Side-chain swaps in an antibody Fv against a DUF6876 protein

The target is the DUF6876 domain-containing protein from Arsenicibacter rosenii.

Target sequence: MTPAEKADHLTKELRRFTGTVTWFRHILFPKYLYTEGVRFLAEEAEAYWLIEMIFAFQTKPVIRNAGYFQAWDLIVHDNKTATLTCENGNCDLVFTHHLTFTDFPLPKVKMFFIHDTLLLTSEY

Starting Fv, numbered sequentially along each chain: VH: QVQLVQSGAEVKKPGSSVKVSCKASGGSLEASIISWVRQAPGQGLEWMGGIMPILDTTNYAQKFQGRVTITADESTSTAYMELSSLRSEDTAVYYCARASHFSTKDSPNDFLAIDIWGQGTTVTVSS VL: QSALTQPASVSASPGQSITISCTGTSSDVGDYDSVSWYQQHPGKAPKLLIFDNSYRPSGVSHRFSGSKSGNTASLTISGLQAEDEADYYCSSLLVGFTFVFGTGTKVTVL

Predicted starting complex, target first:
């Protein structure tokens, strides 16, 4: 399967997650939960690091002060660098982080962090 | 898929230091948990310490406190372990290893276990 | 000093079952919630067999099973085969990302 075919397949599979009945707890960040869709993404894209980054960044004052709703957007650039951003509930950009390398298989993904729970936008 | 490639074998004199590198390929070190584990000839596995770079946090086994320093350089995706004041008892194979996440459909809990290991670096301390 | 104690060696004939124990030696080790098991053949890095006391990663034979009761975790190898001859280690995740390894058990297939 080519990288483009894998990306197309993963994109189609992610759309199946429109809600969750099971919530998962991260062992290092037990205050936080994530959904079935987020776990599928993390497993299929080898991207538990993305969940961990978002949860670790909750210790930053600018993130803590963003309120109960955060929009997290990962954009992967052609040179295999990436930009991870956080917007608050008013669409204000409050945080930007640059990754020097990633092999994340999608050109972008967006997730919500709502009341200490990480979910796919399709699950909202 | 992350692979861990370590620096080559070293021969050192007592009292000196060694610094072993561990380069991650196919992934990022920032959110990784990298452990260092050694194994003396004919002996068991011994956890020395670990680092989670995104939290800027290191933990060391009590036995190695004051002699071991673990660092990471995210720009090169490389972790380092430096062991000082070497003695002959420090002769061992030194592994870097990454914890992986494991979960099951039947459990709401996420779990971490060391799963991805470097090839090992032999350090020999002799006069 | 946190330590997990294992028997030094265990042996059995092909087709038999063996059980390797892993016991905490202090009250803080007695608080370990989650035990992992590793297999190591000579000259190789360890391989993960069991995580979180009883779960097998994908690709690990169902002949390996794990359990925990009180301060003692157990690894059982059923239907023992020649390739099961190796060293076996338990490990526990302590607070944060601190790991500890057991003393190791040499398994011999007679």
């Amino acid at each position: 399967m080519t990288p483009a075919e894998k990306a197309d397949h993963l994109t189609k599979e992610l759309r199946r997650f429109t809600g969750t009945v099971t919530w998962f707890r991260h062992i290092l960040f037990p205050k936080y939960l994530y959904t079935e869709g987020v776990r599928f993404l993390a497993e299929e894209a080898e991207a538990y690091w993305l969940i961990e980054m978002i949860f670790a960044f909750q210790t930053k004052p600018v993130i803590r002060n963003a309120g109960y709703f955060q929009a997290w957007d990962l954009i992967v650039h052609d040179n295999k660098t990436a930009t991870l951003t956080c917007e608050n509930g008013n669409c204000d950009l409050v945080f930007t982080h640059h990754l020097t390398f990633t092999d994340f298989p999608l050109p972008k993904v967006k997730m919500f962090f709502i009341h200490d729970t990480l979910l796919l936008t399709s699950e909202y | 898929q992350v692979q861990l490639v370590q620096s080559g074998a070293e021969v050192k004199k007592p009292g000196s230091s060694v610094k072993v590198s561990c380069k991650a390929s196919g992934g990022s070190l920032e959110a990784s948990i990298i452990s260092w584990v050694r194994q003396a000839p004919g002996q068991g596995l011994e956890w020395m310490g670990g680092i989670m770079p995104i939290l800027d946090t290191t933990n060391y086994a009590q036995k190695f406190q004051g002699r071991v320093t673990i660092t990471a350089d995210e720009s090169t995706s490389t972790a380092y372990m430096e062991l000082s004041s070497l003695r002959s008892e420090d002769t061992a194979v030194y592994y870097c290893a990454r914890a992986s996440h494991f979960s099951t459909k039947d459990s709401p809990n996420d779990f971490l276990a060391i799963d991805i290991w470097g090839q090992g670096t032999t350090v020999t301390v002799s006069s | 000093q946190s330590a997990l104690t294992q028997p030094a060696s265990v042996s059995a004939s092909p087709g038999q079952s063996i059980t390797i124990s892993c016991t905490g030696t202090s009250s803080d080790v007695g608080d370990y919630d989650s035990v992992s098991w590793y297999q190591q053949h000579p000259g190789k890095a360890p391989k993960l067999l069991i995580f979180d006391n009883s779960y097998r990663p994908s690709g690990v034979s169902h002949r390996f099973s794990g359990s925990k009761s009180g301060n003692t975790a157990s690894l059982t190898i059923s239907g023992l085969q020649a390739e099961d001859e190796a060293d076996y280690y338990c490990s526990s995740l302590l607070v944060g990302f601190t790991f500890v390894f057991g003393t190791g058990t040499k398994v011999t297939v007679l």

All structures and outcomes here are computed predictions, and none has been measured in an experiment.

Trial 1 combines VH A31M in CDR-H1 with VH L112K in CDR-H3. The alanine rests against target Trp49, and the leucine against target Ile27 and Leu28. The variant is expected to be a weaker binder than the starting design, which remains the baseline. No reliable complex is predicted, so contacts cannot explain the result, though lysine probably suits that nonpolar patch poorly.

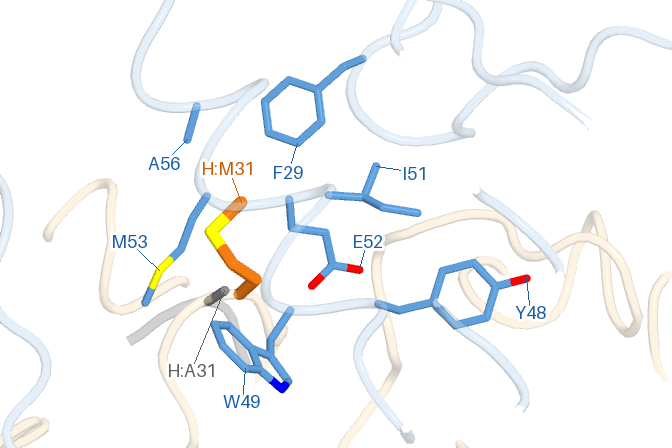
VH A31M overlaid on the starting pose near target Trp49 and Met53, with the old side chain gray, the new one orange and target residues blue. Dashes in these pictures mark polar contacts in a single prediction; a bond that most other predictions lack is treated as absent in the text.

Trial 2 makes VH A31V, H101T and P108R. The alanine touches target Trp49. In CDR-H3, the histidine hydrogen-bonds to target His26 and lies against Tyr48, while the proline pairs its backbone with that of target Arg25. A much stronger binder is expected, and all three swaps enter the baseline. VH Val31 also reaches target Met53, VH Thr101 adds a hydrogen bond to target Glu52, and VH Arg108 meets target Thr22 while preserving the backbone pairing. VH Asp110 gains a salt bridge to target Arg39. Fuller packing and new polar links plausibly both contribute, but their effects cannot be separated.

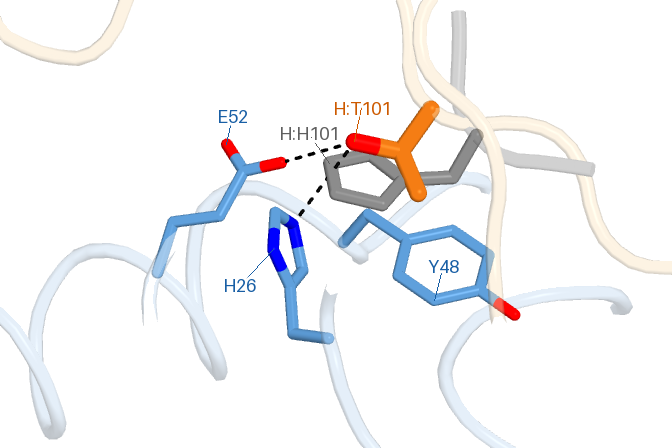
VH H101T beside target His26, Tyr48 and Glu52.

Trial 3 pairs VH E30I in CDR-H1 with VH T101K. The glutamate hydrogen-bonds to target His97, and the threonine to target His26 and Glu52. This design is expected to be a much weaker binder. Its placement on the target is uncertain, so the loss of those bonds is only a possible cause.

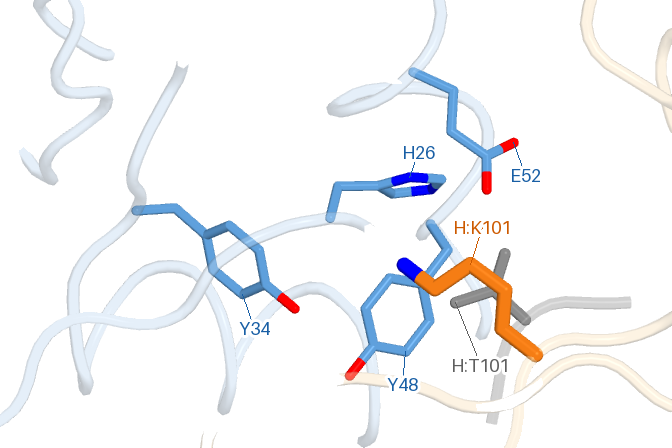
VH T101K near target His26, Tyr34, Tyr48 and Glu52.

Trial 4 tests VH G26P, E30D and L112F. The glycine, in CDR-H1, grazes target Phe101, the glutamate bonds to and leans on target His97, and the leucine contacts target Leu28. The prediction is for a much weaker binder. Proline settles against target Phe101 and phenylalanine still meets target Leu28, but aspartate keeps only the hydrogen bond. VH Met52, Ile54 and Leu55 all lose contacts, suggesting that the swaps unseat CDR-H2.

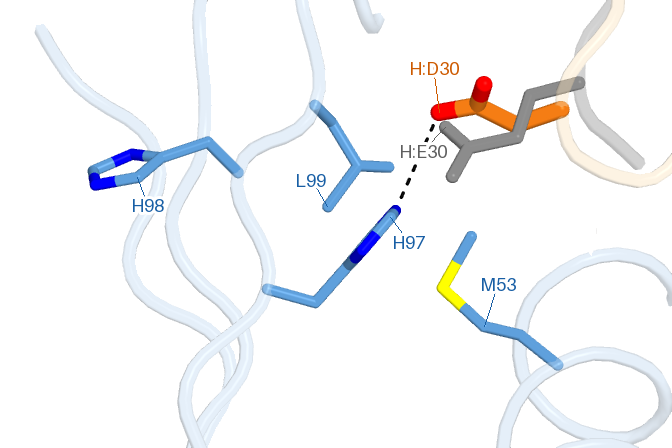
VH E30D beside target Met53 and His97.

Trial 5 introduces VH L55F, R108Q and D110W. The leucine touches target Phe29 and Ala56, and the arginine target Thr22 and Arg25. The aspartate bonds to target Arg25, Tyr34, Arg39 and Tyr48. Together the swaps are expected to give a much weaker binder. Crowding by the larger aromatic rings is conceivable, but there is no dependable structure to confirm it.

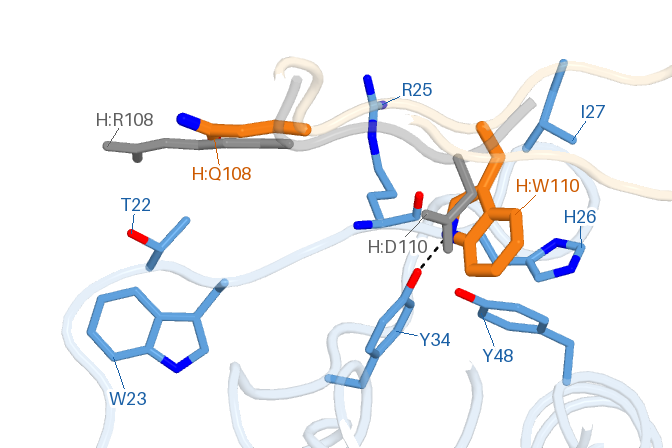
VH D110W and R108Q among target Thr22, Arg25, Tyr34 and Tyr48.

Trial 6 combines VH N109E in CDR-H3 with VL V95Q in CDR-L3. The asparagine only brushes target Arg25 and Arg39, and the valine has no consistent partner on the target. The variant is expected to be a stronger binder and becomes the baseline. VH Glu109 now lies against target Ile27, and VH Leu112 regains its contact there. Because VL Gln95 makes no lasting contact, better seating of CDR-H3 is a reasonable explanation, although neither swap is tested alone.

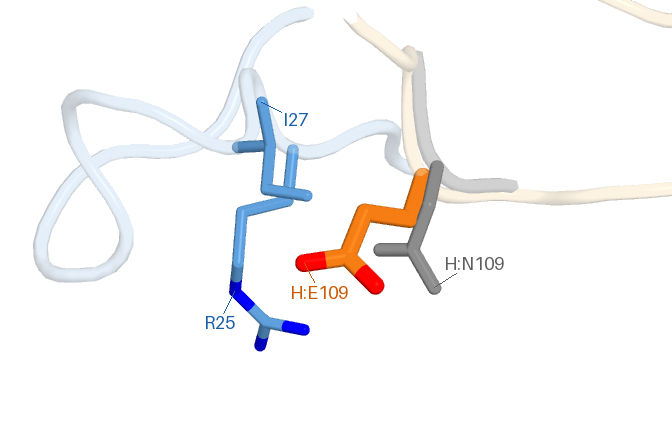
VH N109E beside target Arg25 and Ile27.

Trial 7 restores three starting residues through VH T101H, R108P and E109N. The threonine bonds to target His26 and Glu52, the arginine contacts target Thr22 and Arg25, and the glutamate touches target Ile27. A much weaker binder is expected. Histidine forms neither hydrogen bond, the packing at target Thr22 and Ile27 from the other two positions disappears, and VH Asp110 loses target Tyr48. The backbone pairing with target Arg25 survives, which suggests that these side chains matter as a group.

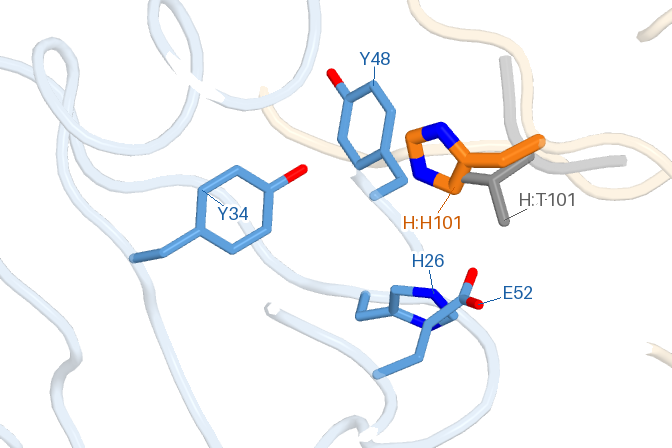
VH T101H with target His26, Tyr34, Tyr48 and Glu52.

Trial 8 makes VH I54M, L55F and E109D. The isoleucine covers Met53, Ala56 and Phe57 on a target helix, the leucine spans target Phe29 and Ala56, and the glutamate meets target Ile27. The result is expected to be a much weaker binder. Methionine retains only target Met53, phenylalanine shifts to target Ala56 and Phe57, and VH Val31, Met52 and Leu112 lose contacts. A new salt bridge from VH Asp109 to target Arg25 apparently cannot offset the poorer nonpolar fit.

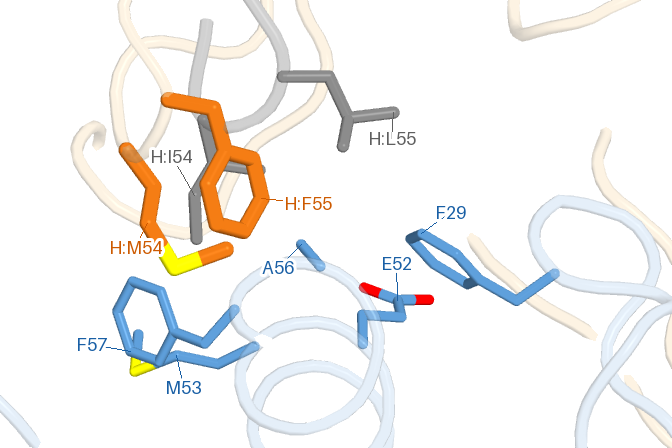
VH I54M and L55F near target Phe29, Met53, Ala56 and Phe57.

Trial 9 places VH T104W and S107W in CDR-H3, where both original residues hydrogen-bond to target Arg39 through their backbones. The pair is expected to make a much weaker binder. Both bonds vanish, as does the salt bridge from VH Asp110, and the tryptophans merely skim the target. Their bulk probably displaces the loop without supplying useful packing.

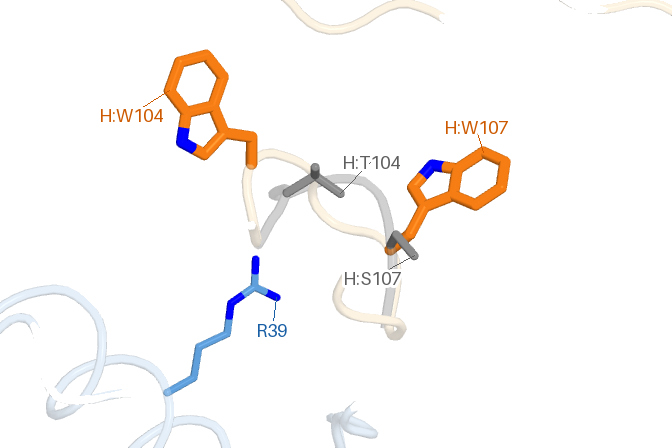
VH S107W and T104W around target Arg39.

Trial 10 tests VH I54V and L112D. The isoleucine sits on target Met53, Ala56 and Phe57, and the leucine on target Ile27 and Leu28. The expectation is a much weaker binder. No trustworthy binding geometry emerges, but shortening one hydrophobic side chain and charging another could undermine both patches.

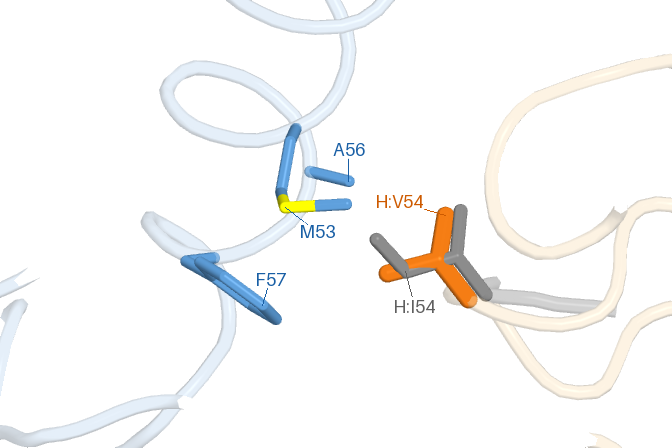
VH I54V beside target Met53, Ala56 and Phe57.

Trial 11 brings together VH S103D, R108H and F111R in CDR-H3. The serine hydrogen-bonds to target Glu43, the arginine contacts target Thr22 and Arg25, and the phenylalanine grazes target Ile27. Predicted binding is essentially unchanged, and the baseline stays. VH Asp103 sits near the like charge of target Glu43, but VH Lys105 forms a salt bridge with that glutamate. VH His108 adds target Phe24, and VH Arg111 rests on target Ile27. Gains and repulsion may roughly cancel.

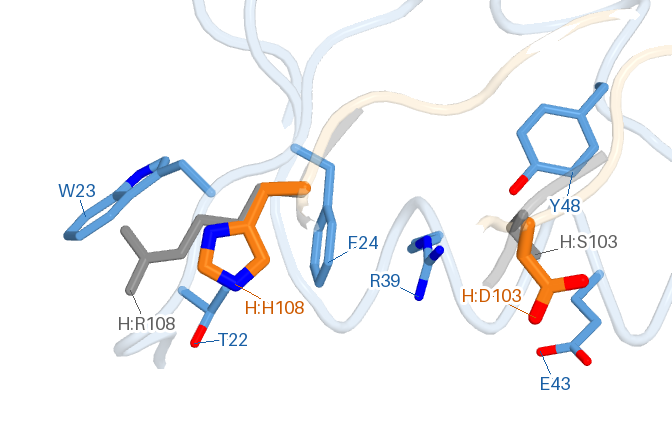
VH R108H and S103D with target Thr22, Phe24, Arg39 and Glu43.

Trial 12 pairs VH M52Y with VH S103K. The methionine touches target Leu28, and the serine bonds to target Glu43. This variant is expected to be a weaker binder. Tyrosine adds a contact with target Phe29, but lysine gives up the hydrogen bond and approaches the positive target Arg39. With opposite target charges side by side here, either charge on the binder is likely to meet some repulsion.

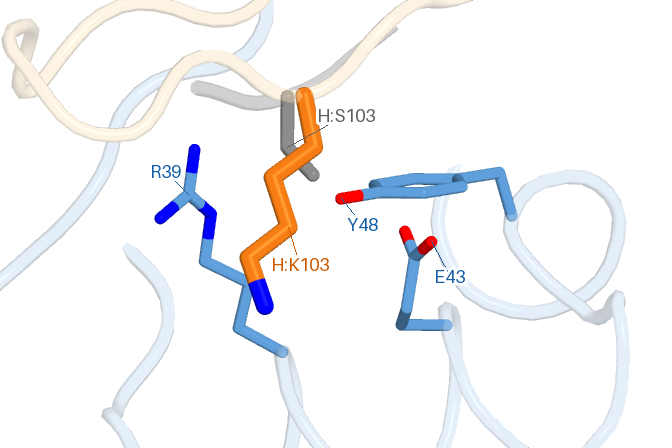
VH S103K near target Arg39, Glu43 and Tyr48.

Trial 13 makes VH T101S and F111H. The threonine bonds to target His26 and Glu52 and touches Tyr48, while the phenylalanine lightly contacts target Ile27. A weaker binder is expected. Both replacements keep those contacts, and VH Asp110 loses its hydrogen bond to target Tyr48. The contacts explain little, though the threonine methyl group may help hold the loop in shape.

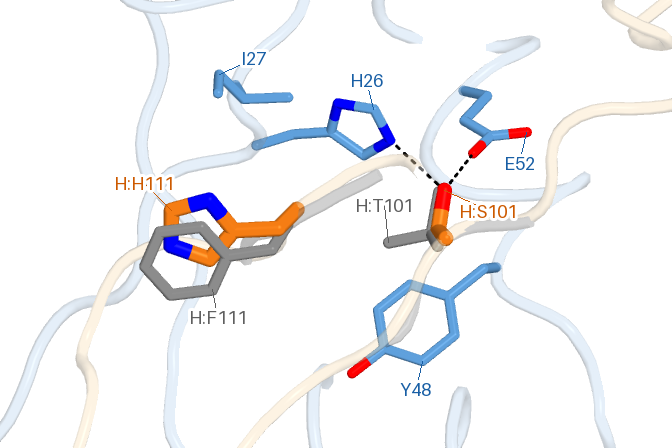
VH T101S and F111H with target His26, Ile27, Tyr48 and Glu52.

Trial 14 combines VH T101I, T104V and D110S. VH Thr101 bonds to target His26 and Glu52, the VH Thr104 backbone to target Arg39, and the aspartate side chain to target Tyr34, Arg39 and Tyr48. The design is expected to be a weaker binder. Valine preserves the backbone bond, and serine trades the aspartate's side-chain partners for the target backbone at Arg25 and Ile27. Isoleucine packs in place but lacks a hydroxyl for hydrogen bonding, a plausible cost alongside the lost contact between VH Leu112 and target Leu28.

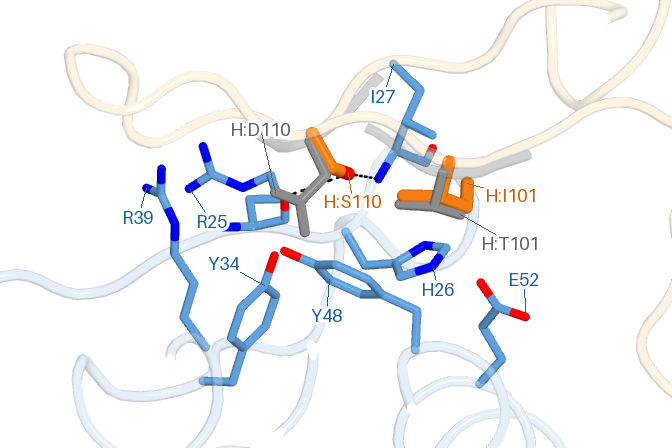
VH D110S and T101I among target Arg25, His26, Ile27, Tyr48 and Glu52.

Trial 15 tests VH T101N with VL F97W in CDR-L3. The threonine links target His26 and Glu52, and the phenylalanine just reaches target Leu28. These swaps are expected to yield a much weaker binder. Tryptophan sits more fully on target Leu28, but asparagine makes neither hydrogen bond, and VH Asp110 loses its bonds to target Arg39 and Tyr48. Polarity alone seems insufficient at VH position 101.

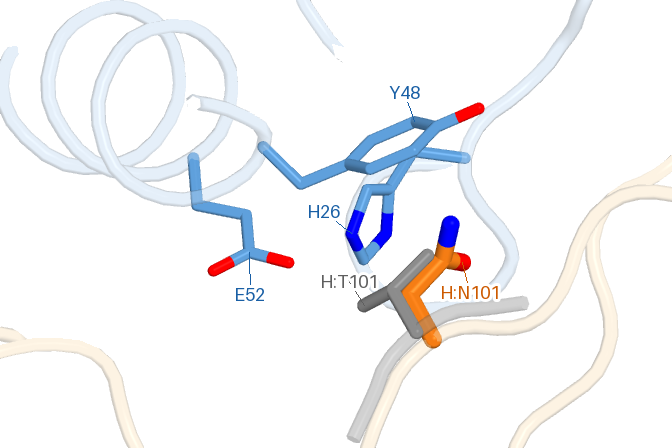
VH T101N beside target His26, Tyr48 and Glu52.

Trial 16 pairs VH D110S with VH F111K. The aspartate side chain engages target Tyr34, Arg39 and Tyr48, and the phenylalanine brushes target Ile27. The variant is expected to be a stronger binder, and both swaps join the baseline. Serine keeps the backbone pairing with target Arg25 and bonds to the backbone of target Ile27, while lysine finds no stable partner. VH Thr101 gains packing against target His26, although VH Leu112 loses target Ile27. Bonding along the target backbone may compensate for the aspartate's network. Since D110S also appears in trial 14, the loss there probably reflects its accompanying swaps.

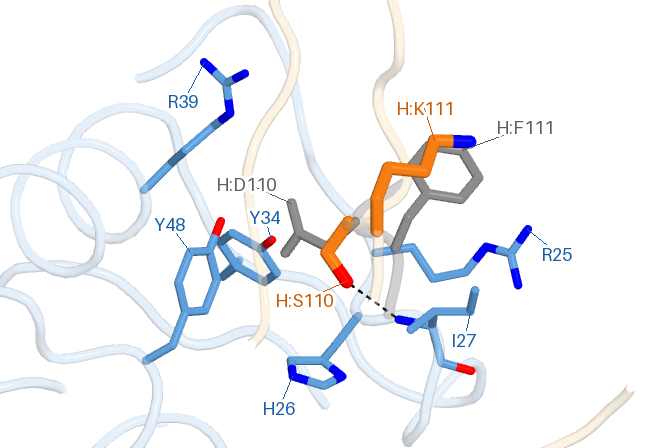
VH D110S and F111K near target Arg25, Ile27, Tyr34, Arg39 and Tyr48.

Trial 17 introduces VH T101H, S103T and E109R. In this baseline, the threonine bonds to target His26 and Glu52, the serine bonds to target Glu43 and Tyr48, and the glutamate forms a salt bridge with target Arg25. A much weaker binder is expected. Each replacement still touches the target, but all of those polar links are gone, which likely accounts for the decline.

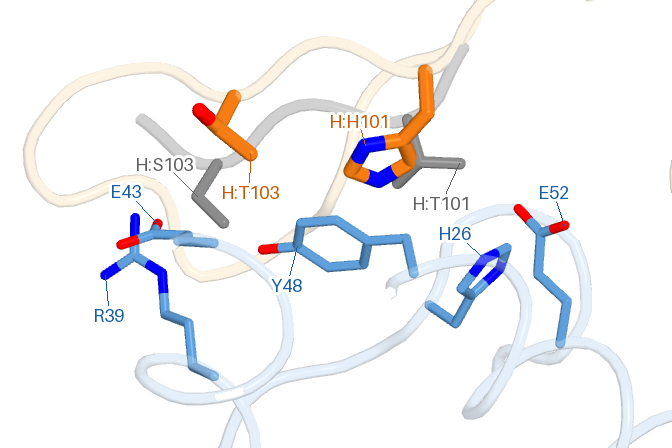
VH T101H and S103T with target His26, Glu43, Tyr48 and Glu52.

The best design overall comes from trial 16 and is expected to be a much stronger binder than the starting Fv, with a confidently predicted interface. It carries VH A31V, H101T, P108R, N109E, D110S and F111K, together with VL V95Q.

Its sequence: VH: QVQLVQSGAEVKKPGSSVKVSCKASGGSLEVSIISWVRQAPGQGLEWMGGIMPILDTTNYAQKFQGRVTITADESTSTAYMELSSLRSEDTAVYYCARASTFSTKDSRESKLAIDIWGQGTTVTVSS VL: QSALTQPASVSASPGQSITISCTGTSSDVGDYDSVSWYQQHPGKAPKLLIFDNSYRPSGVSHRFSGSKSGNTASLTISGLQAEDEADYYCSSLLQGFTFVFGTGTKVTVL

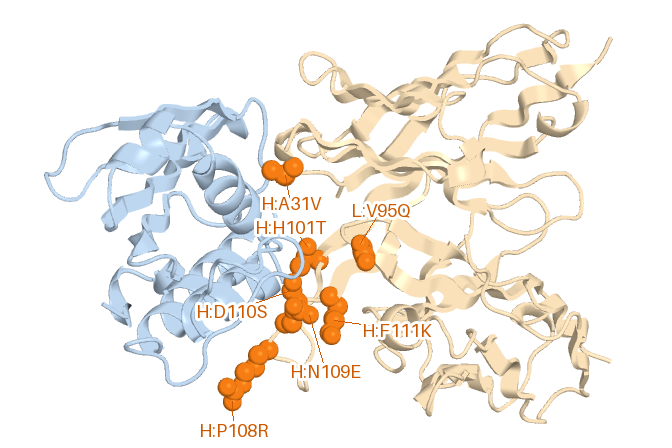
The whole final complex, with the target pale blue, the binder pale orange and side chains that differ from the start as orange spheres.

Because the swaps come in groups, preferences at single positions are inferences. The predictions favor moderately sized nonpolar side chains over the target's hydrophobic surface. VH Val31, Ile54 and Leu55 cover the target helix from Trp49 to Phe57, while VH Ile33, Met52 and Leu112 and VL Leu93 cover the target loop from Ile27 to Phe29. Small hydroxyl residues are favored at the polar sites: VH Thr101 for target His26 and Glu52, VH Ser103 for target Glu43 and Tyr48, and VH Ser110 for the target backbone. Backbone bonds from VH positions 108 and 110 to target Arg25, and from VH position 104 to target Arg39, hold CDR-H3 in place. VH Glu30 and Glu109 suit target His97 and Arg25, respectively, and VH position 111 tolerates a positive charge.

The predictions disfavor designs that replace VH Thr101, put a charge at VH position 112, reshape VH Ile54 and Leu55, or bring tryptophan or lysine up against target Arg39.